The target was the alpha-ketoglutarate-dependent taurine dioxygenase from Deinococci, possibly just one domain of it: MSAPNALFDLAVNRAAGVLRGLRPTDRAAALREWHARTRFARRVPLEAVVACLEGRPEGGEWHWSGGPQGAWLPGRAPFP

The starting binder was this nanobody, numbered sequentially along its chain: EVQLQASGGGLVQAGGSLRLSCAASGSSSRINAMAWYRQSPGKERELVAKSAILGTTYADSVKGRFTISNDAAKNTVDLQMNSLKPEDTAVYYCNAFVSRVSPNSLRLWSVWGQGTQVTVSS

The two are predicted to dock like this:
């Protein structure tokens, strides 16, 4: 199991590879398809990946749901 | 904390050139993109050029005249401005889009540098 931060980095790097060389008009569909077909990537929010790749001025926060089988979820972590 | 230092502004004659430089310092955050914005009096800040993982974007008004470039070794982004026009007169701001990832938290946000004045006289 990858650490949560390693999972996010992997998703960004793999998504960048999927999109390299594609025309801008083809990128959204390719990303959605890759995200839907790739099991580990579904544990990472596509919105966060896109924000990193495009360098959007808006930010965001996500938290890890917990455990080795968890996923990144939107928002701050709930109070324990 | 990432901090940005912009330099290279000044006064130049129309048709001239300037090179802006933006240096990033600090640790713990990943820089995912760097950009230059500008703001003229009475107008909203507008994107001039952005260098991101997926590629480079330019405002239509500067295409062919301005070039953004990175130096990952120096952690800098430069804007080469050629064929300057009076309408390029503005305060230019460097921007970095950064991320911080820890085991339980992922945060993305923008960091802004102080502006540098560019004035193009006719």
């Amino acid at each position: 199991m990858s650490a949560p931060n390693a999972l996010f980095d992997l998703a960004v790097n793999r998504a960048a590879g999927v999109l390299r060389g594609l025309r801008p008009t083809d990128r959204a569909a390719a990303l959605r398809e890759w995200h839907a077909r790739t099991r580990f990537a579904r544990r990472v929010p596509l919105e966060a990946v896109v924000a990193c790749l495009e360098g959007r001025p808006e930010g965001g926060e996500w938290h890890w749901s917990g455990g080795p089988q968890g996923a990144w979820l939107p928002g701050r972590a709930p109070f324990p | 904390e990432v901090q940005l230092q912009a330099s290279g502004g000044g006064l130049v004659q129309a048709g001239g050139s300037l090179r802006l430089s933006c240096a990033a310092s600090g640790s713990s955050s990943r820089i995912n993109a760097m950009a230059w914005y500008r703001q003229s009096p009475g107008k909203e800040r507008e994107l001039v050029a952005k260098s991101a993982i997926l590629g480079t974007t330019y405002a239509d008004s500067v295409k062919g005249r301005f070039t953004i470039s990175n130096d990952a070794a120096k952690n800098t982004v430069d804007l080469q401005m050629n064929s300057l026009k009076p309408e390029d007169t503005a305060v230019y701001y460097c921007n970095a889009f950064v991320s911080r990832v820890s085991p339980n938290s992922l945060r993305l946000w923008s960091v802004w540098g102080q502006g540098t004045q560019v004035t193009v006289s006719s």

Every structure and binding outcome here was computed rather than measured.

## Mutant 1: Leu108

Let's begin in the binder's CDR3, with proline in place of Leu108. This swap weakened predicted affinity, so the starting design remained the parent, the best design so far. Leucine had rested against the target's Ala48, Cys52 and Trp62 and made a backbone hydrogen bond with Gly60. Proline touched the target's Gly59 and Trp62, but that bond was gone. With its rigid ring and no amide hydrogen, proline probably suited this backbone pairing poorly.

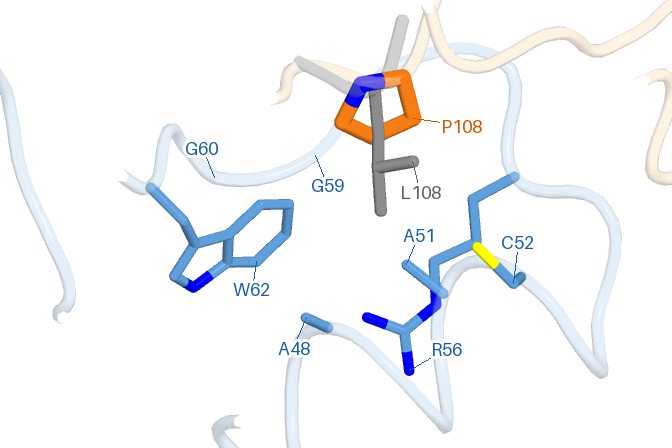
Proline (new side chain, orange) in place of Leu108 (old, gray), with target residues including Cys52, Gly60 and Trp62 in blue. Throughout, dashed lines are the polar contacts of just the one model drawn; the text counts only contacts that most of the models share.

## Mutant 2: Phe97

Tryptophan in place of Phe97, also in CDR3, was computed to be unfavorable for binding and was set aside. Phenylalanine had lain against the target's Ala51, Gly55, Arg56 and Pro57. The larger ring kept those, reached Glu58 and Gly59, and hydrogen-bonded to the Ala51 backbone. Meanwhile, binder Val101 lost touch with target Trp72, so the extra bulk may have disturbed the fit elsewhere.

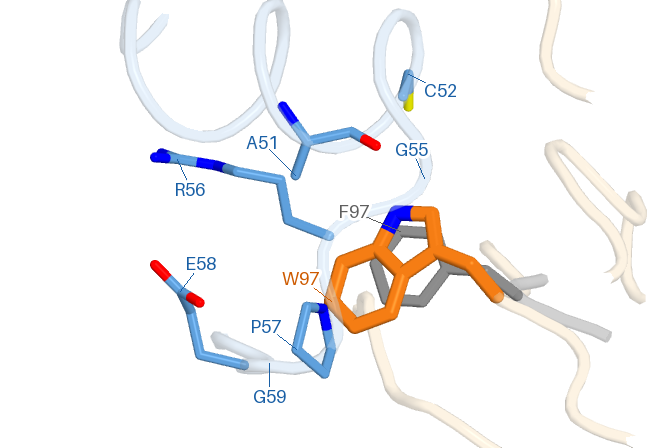
Tryptophan in place of Phe97, beside target Ala51, Arg56 and Pro57.

## Mutant 3: Ser110

With glutamate in place of Ser110 in CDR3, the prediction had the mutant binding worse than the parent, so serine stayed. Its hydrogen bond to the backbone of target Pro57 had given way to simple packing. A hydroxyl can donate a hydrogen bond to a backbone carbonyl and a carboxylate cannot, which may explain the loss.

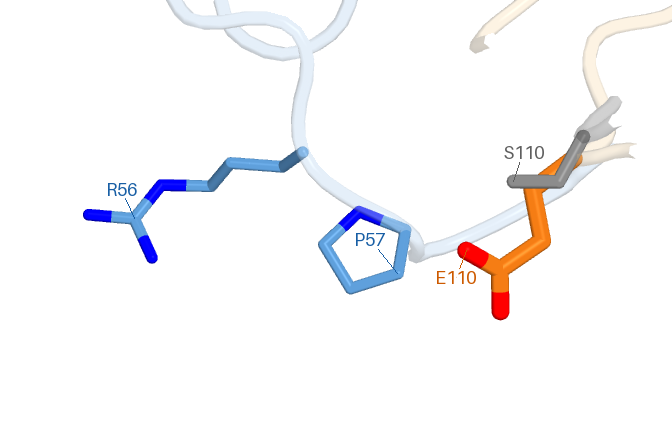
Glutamate in place of Ser110, beside target Arg56 and Pro57.

## Mutant 4: Leu108

The mutant with lysine in place of Leu108 was one to drop: it was predicted to bind far worse. It could not be placed reliably on the target, so there were no new contacts to inspect. Plausibly, a charge was unwelcome where leucine had met the target's largely nonpolar Ala48, Cys52 and Trp62.

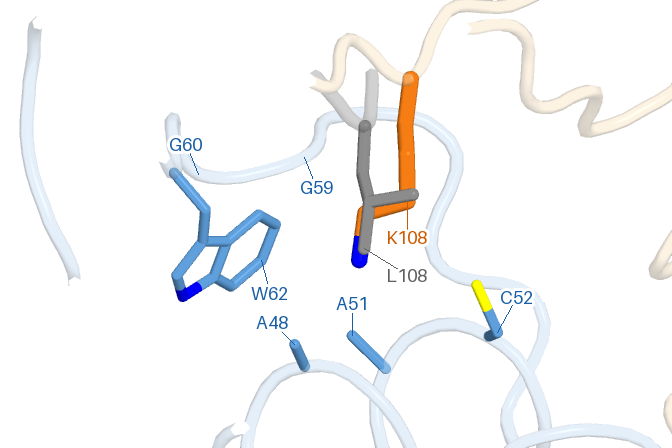
Lysine in place of Leu108, with target Ala48, Cys52 and Trp62.

## Mutant 5: Leu54, Leu106 and Arg107

Next came phenylalanine in place of Leu54 in CDR2, with isoleucine in place of Leu106 and proline in place of Arg107 in CDR3. Together they sharply weakened predicted affinity, and the parent stood. There, Leu54 had touched target Leu19, Arg27 and Leu53, Leu106 had sat among target Phe8, Trp62 and Trp72, and Arg107 had formed a salt bridge with target Glu61. Proline could not supply that charge, but without a trustworthy model of the complex, no single swap could be blamed.

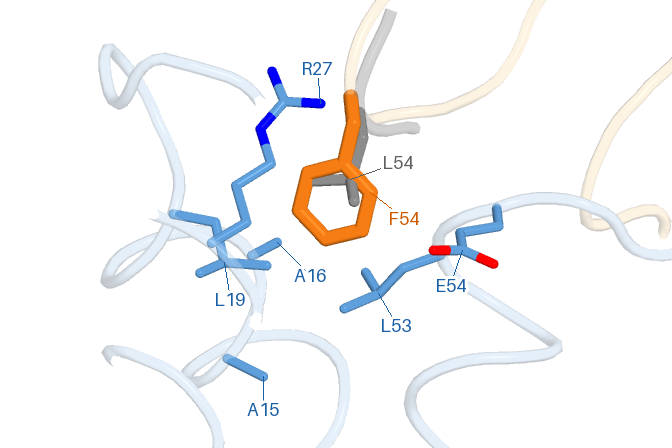
Phenylalanine in place of Leu54, laid onto the parent's pose near target Leu19, Arg27 and Leu53.

## Mutant 6: Asn32, Leu54 and Leu106

Glutamate in place of Asn32 in CDR1, phenylalanine in place of Leu54 and glutamine in place of Leu106 were jointly very unfavorable for modelled binding, and were discarded. Again the binder's placement was uncertain. Asn32 had touched target Cys52, so a charge there may have hurt, as might polar glutamine among the target's aromatic rings.

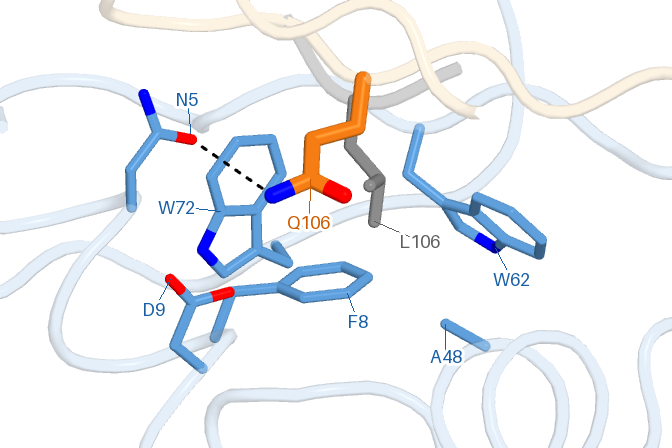
Glutamine in place of Leu106, with target Phe8, Trp62 and Trp72.

## Mutant 7: Leu106

Now take valine in place of Leu106. According to the prediction, this mutant bound better, and it became the parent. Like leucine, valine nestled against target Phe8, Trp62 and Trp72 and paired with the Trp62 backbone, so the local contacts did not explain the gain. Valine's preference for an extended backbone may have helped. Elsewhere, binder Arg30 and Lys50 gained hydrogen bonds to target Asn13 and Gly55, respectively, while binder Phe97 and Val101 lost some packing.

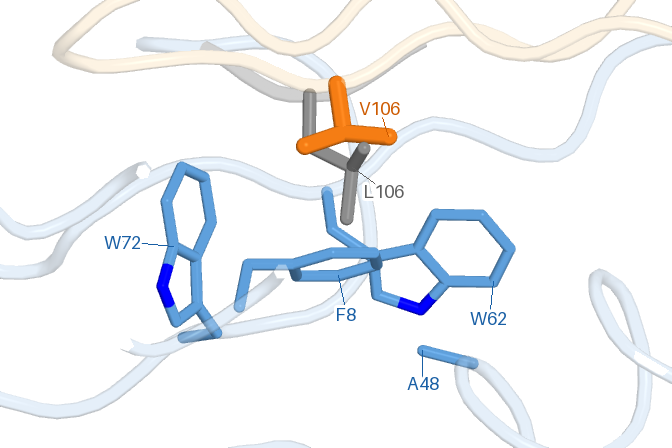
Valine in place of Leu106, among target Phe8, Trp62 and Trp72.

## Mutant 8: Arg30, Asn104 and Val106

This mutant carried leucine in place of Arg30 in CDR1, tyrosine in place of Asn104 in CDR3 and leucine in place of Val106. It was dropped for worse predicted binding. Tyrosine kept the backbone bond with target Trp64 and added packing there and on Pro4. But Leu30 found no lasting partner, whereas arginine had engaged target Val12 and Asn13. That loss, the return to Leu106, or both may have outweighed the added packing.

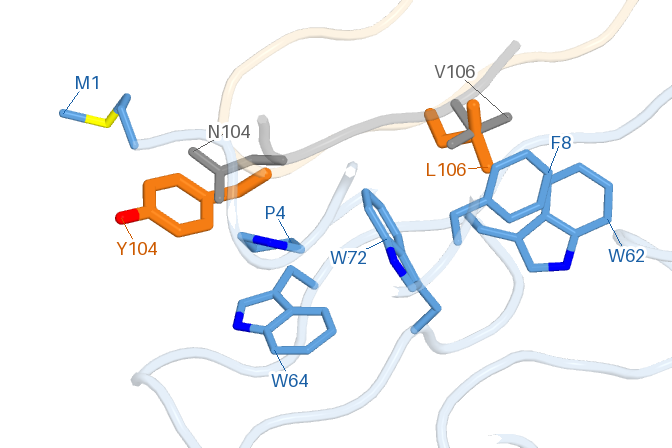
Leucine in place of Val106 and tyrosine in place of Asn104, near target Pro4, Phe8, Trp62 and Trp64.

## Mutant 9: Val101

Tyrosine in place of Val101, in CDR3, improved predicted affinity and was carried forward. Valine had touched Asn5 and Phe8 on the target's first helix. Tyrosine kept both, reached Met1 and hydrogen-bonded to Asp9. A long ring with a polar tip seemed well suited to this partly oily, partly polar surface. Among other shifts, binder Arg30 regained a salt bridge with target Asp9, and the backbone of binder Ser102 bonded to target Asn5.

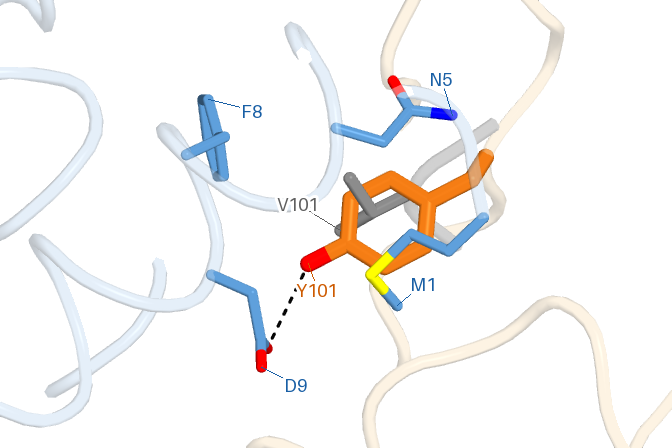
Tyrosine in place of Val101, beside target Met1, Asn5, Phe8 and Asp9.

## Mutant 10: Phe97, Ser99 and Leu108

Within CDR3, histidine in place of Phe97, lysine in place of Ser99 and isoleucine in place of Leu108 were together unfavorable for predicted binding, and none was kept. Serine had only grazed target Cys52, whereas lysine reached Phe8 and formed a salt bridge with Asp9. Histidine traded target Pro57 for Arg56. Leucine, which in this parent lay against target Arg56, Glu58, Gly60 and Trp62, gave way to an isoleucine packed against only Gly59 and Trp62. So a new salt bridge was no guarantee of progress.

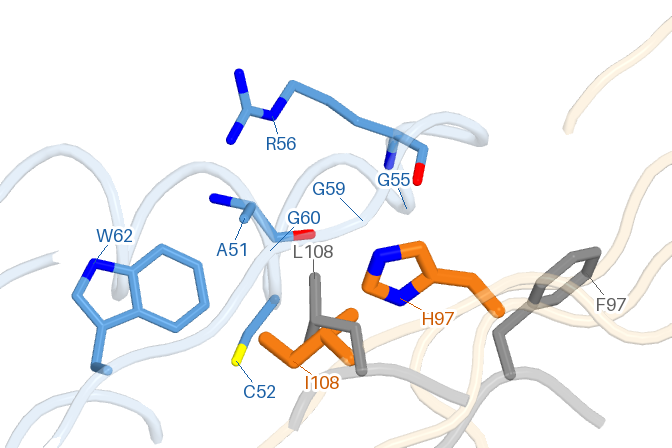
Isoleucine in place of Leu108 and histidine in place of Phe97, near target Gly55, Arg56 and Trp62.

## Mutant 11: Leu108

What about valine in place of Leu108, alone? The prediction put its binding below the parent's, so leucine stayed. Valine preserved the backbone bond with target Gly60 and the contact with Trp62, but touched Gly59 instead of Arg56 and Glu58. Being nonpolar was apparently insufficient here without leucine's reach and shape.

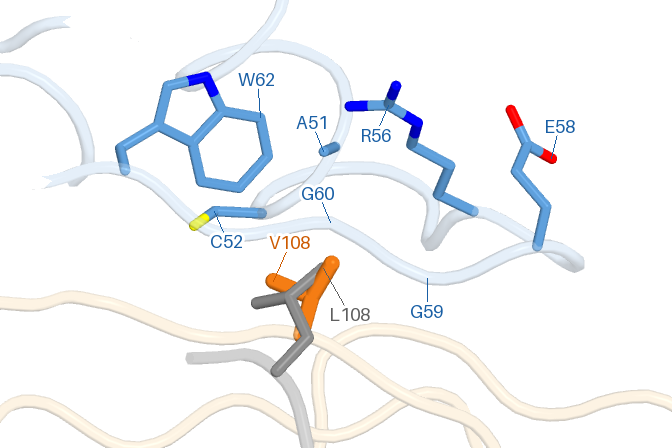
Valine in place of Leu108, near target Arg56, Glu58, Gly60 and Trp62.

## Mutant 12: Gly55

Serine in place of the binder's Gly55, in CDR2, brought no real gain or loss in predicted binding, and the parent was retained. Neither residue made sustained contact with the target, which probably explains the indifference.

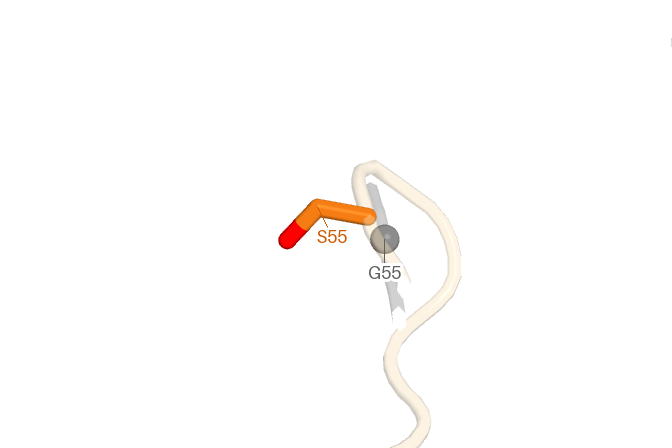
Serine in place of binder Gly55, with no target residue near enough to draw.

## Mutant 13: Ile53, Leu54 and Phe97

Here CDR2 received glutamate in place of Ile53 and phenylalanine in place of Leu54, while CDR3 received aspartate in place of Phe97. The combination improved predicted affinity and became the parent.

Glutamate preserved isoleucine's packing against target Ala16 and Leu53 and its backbone bond with Leu53, and added a salt bridge to target Arg20. Phenylalanine repeated leucine's contacts with target Leu19, Arg27, Leu53 and Glu54. Aspartate still touched target Pro57 but let go of Gly55, which binder Ala33 now met. The salt bridge was an appealing explanation, but the swaps arrived together, so none could claim the credit.

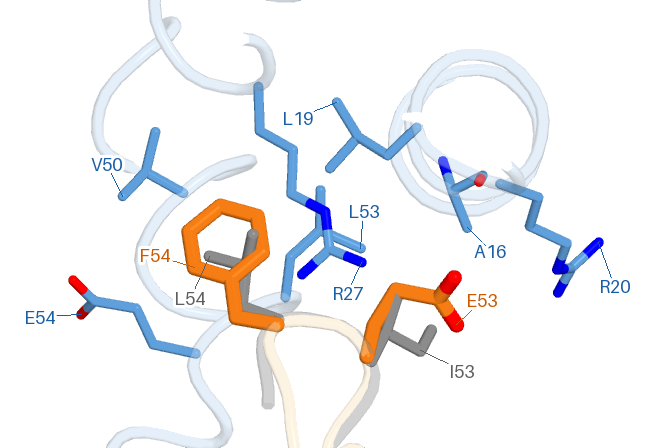
Phenylalanine in place of Leu54 and glutamate in place of Ile53, near target Ala16, Leu19, Arg20 and Leu53.

## Mutant 14: Glu53, Ser99 and Leu108

Isoleucine in place of Glu53, asparagine in place of Ser99 and valine in place of Leu108 were strongly unfavorable for computed binding, and were rejected. Isoleucine lost both the salt bridge to target Arg20 and the backbone pairing with target Leu53, though its backbone bonded to Arg27. Valine again fell short of target Arg56 and Glu58, while asparagine, like serine, merely skimmed the surface. Losses in both loops probably contributed.

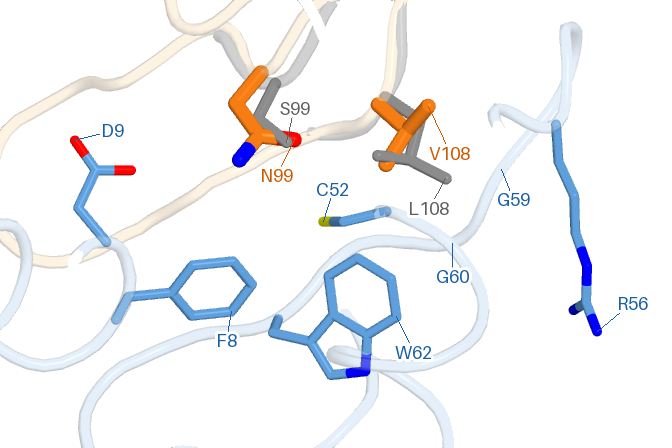
Valine in place of Leu108 and asparagine in place of Ser99, near target Phe8, Cys52, Gly60 and Trp62.

## Mutant 15: Phe54

With leucine in place of Phe54, the mutant was predicted to bind about as well as the parent, which stayed unchanged. Leucine lacked the backbone bond to target Arg27 but still lay against target Leu19, Leu53 and Glu54. Either hydrophobic side chain seemed adequate, suggesting that the gain in mutant 13 came from Glu53, Asp97 or both.

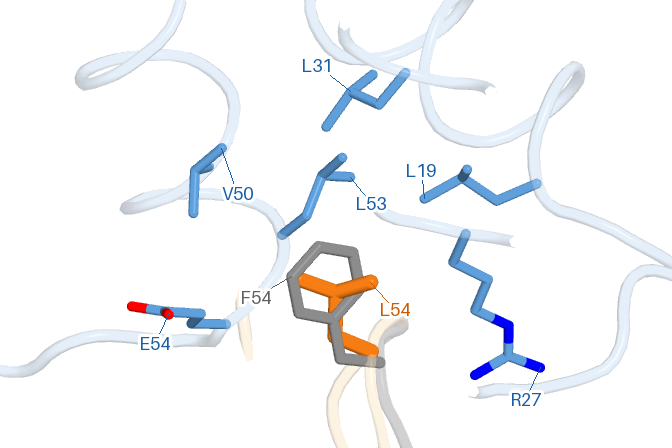
Leucine in place of Phe54, beside target Leu19, Arg27, Leu53 and Glu54.

## Mutant 16: Glu53, Tyr58 and Ser99

Then came isoleucine in place of Glu53, isoleucine in place of Tyr58 in CDR2 and asparagine in place of Ser99. This was one to drop, with worse modelled binding. Binder position 58 had no stable contact before or after, and position 99 remained marginal. Position 53 again lost its salt bridge to target Arg20 and its backbone bond with target Leu53, making it the likeliest cause, though an unproven one.

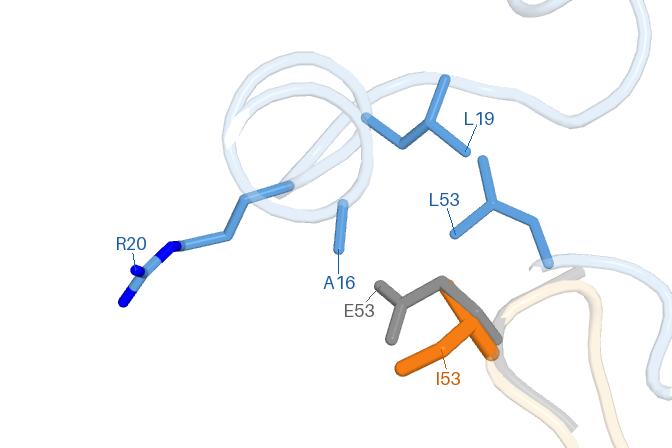
Isoleucine in place of Glu53, beside target Ala16, Leu19, Arg20 and Leu53.

## Mutant 17: Ser105

Glycine in place of Ser105, in CDR3, weakened predicted affinity and was not kept. Both residues only brushed target Asn5, Trp62, His63 and Trp72, so the contacts offered no explanation. Perhaps glycine loosened the backbone between binder Asn104 and Val106, which both paired with a target strand.

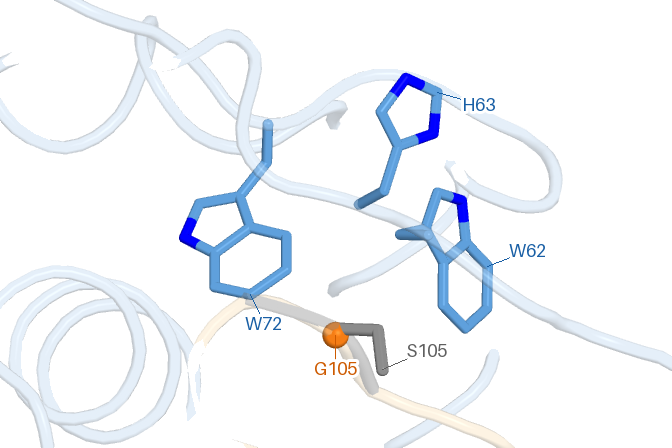
Glycine in place of Ser105, near target Trp62, His63 and Trp72.

## Mutant 18: Leu108

Valine in place of Leu108, now alone on the current parent, was highly unfavorable for predicted binding and was rejected. It held the backbone bond with target Gly60 and picked up Ala51 and Gly59, but again surrendered Arg56 and Glu58. Binder Arg30 also shifted from target Val12 and Asn13 to Asp9. Seeing valine fall behind on different parents strengthened the case for leucine's shape.

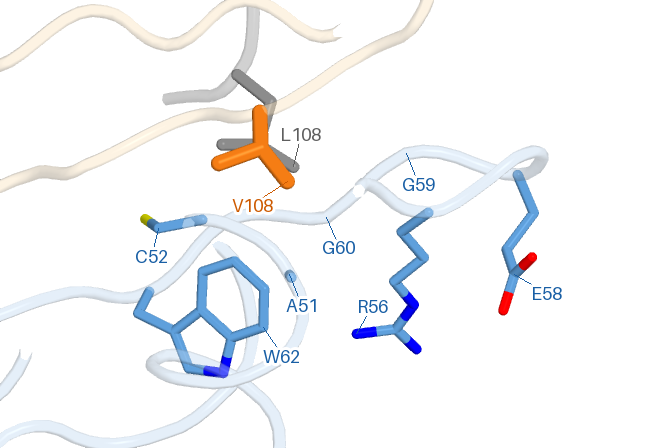
Valine in place of Leu108, near target Ala51, Arg56, Glu58 and Trp62.

## The overall best design

Mutant 13 finished best, with a confidently modelled interface and far better predicted binding than the start. It carried Glu53, Phe54, Asp97, Tyr101 and Val106 as its changes.

Here is its sequence: EVQLQASGGGLVQAGGSLRLSCAASGSSSRINAMAWYRQSPGKERELVAKSAEFGTTYADSVKGRFTISNDAAKNTVDLQMNSLKPEDTAVYYCNADVSRYSPNSVRLWSVWGQGTQVTVSS

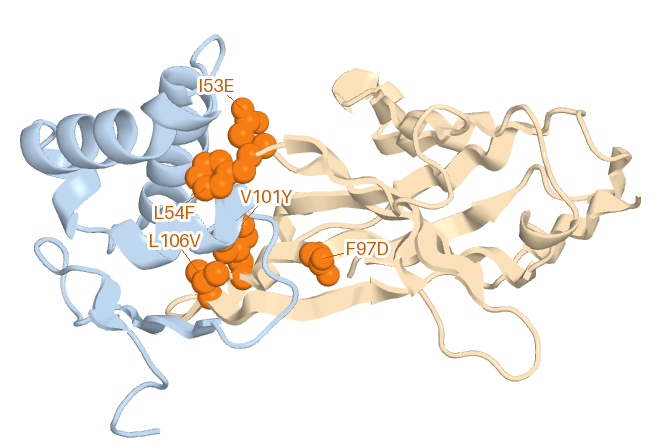
The final complex, with the target pale blue, the binder pale orange and side chains that differ from the start as orange spheres.

So what did this target want from a binder? The predictions favored a CDR3 whose backbone at positions 104, 106 and 108 paired with the target strand at Trp64, Trp62 and Gly60. They preferred compact, nonpolar valine at 106, beside the target's aromatic rings, and leucine at 108 over every alternative tried. At 101 they favored tyrosine, which could both pack against the target helix and hydrogen-bond to its Asp9.

In CDR2, they accepted leucine or phenylalanine at 54. They favored glutamate at 53, facing target Arg20, in company with aspartate at 97 in CDR3, although neither was tested alone. Arginine at binder position 30 also seemed worth keeping.

The predictions argued against proline, lysine or valine at 108, tryptophan at 97, glycine at 105 and glutamate at 110. Overall, they favored side chains that fitted their patch of the target while preserving the backbone hydrogen bonds, and added contacts alone were a poor guide.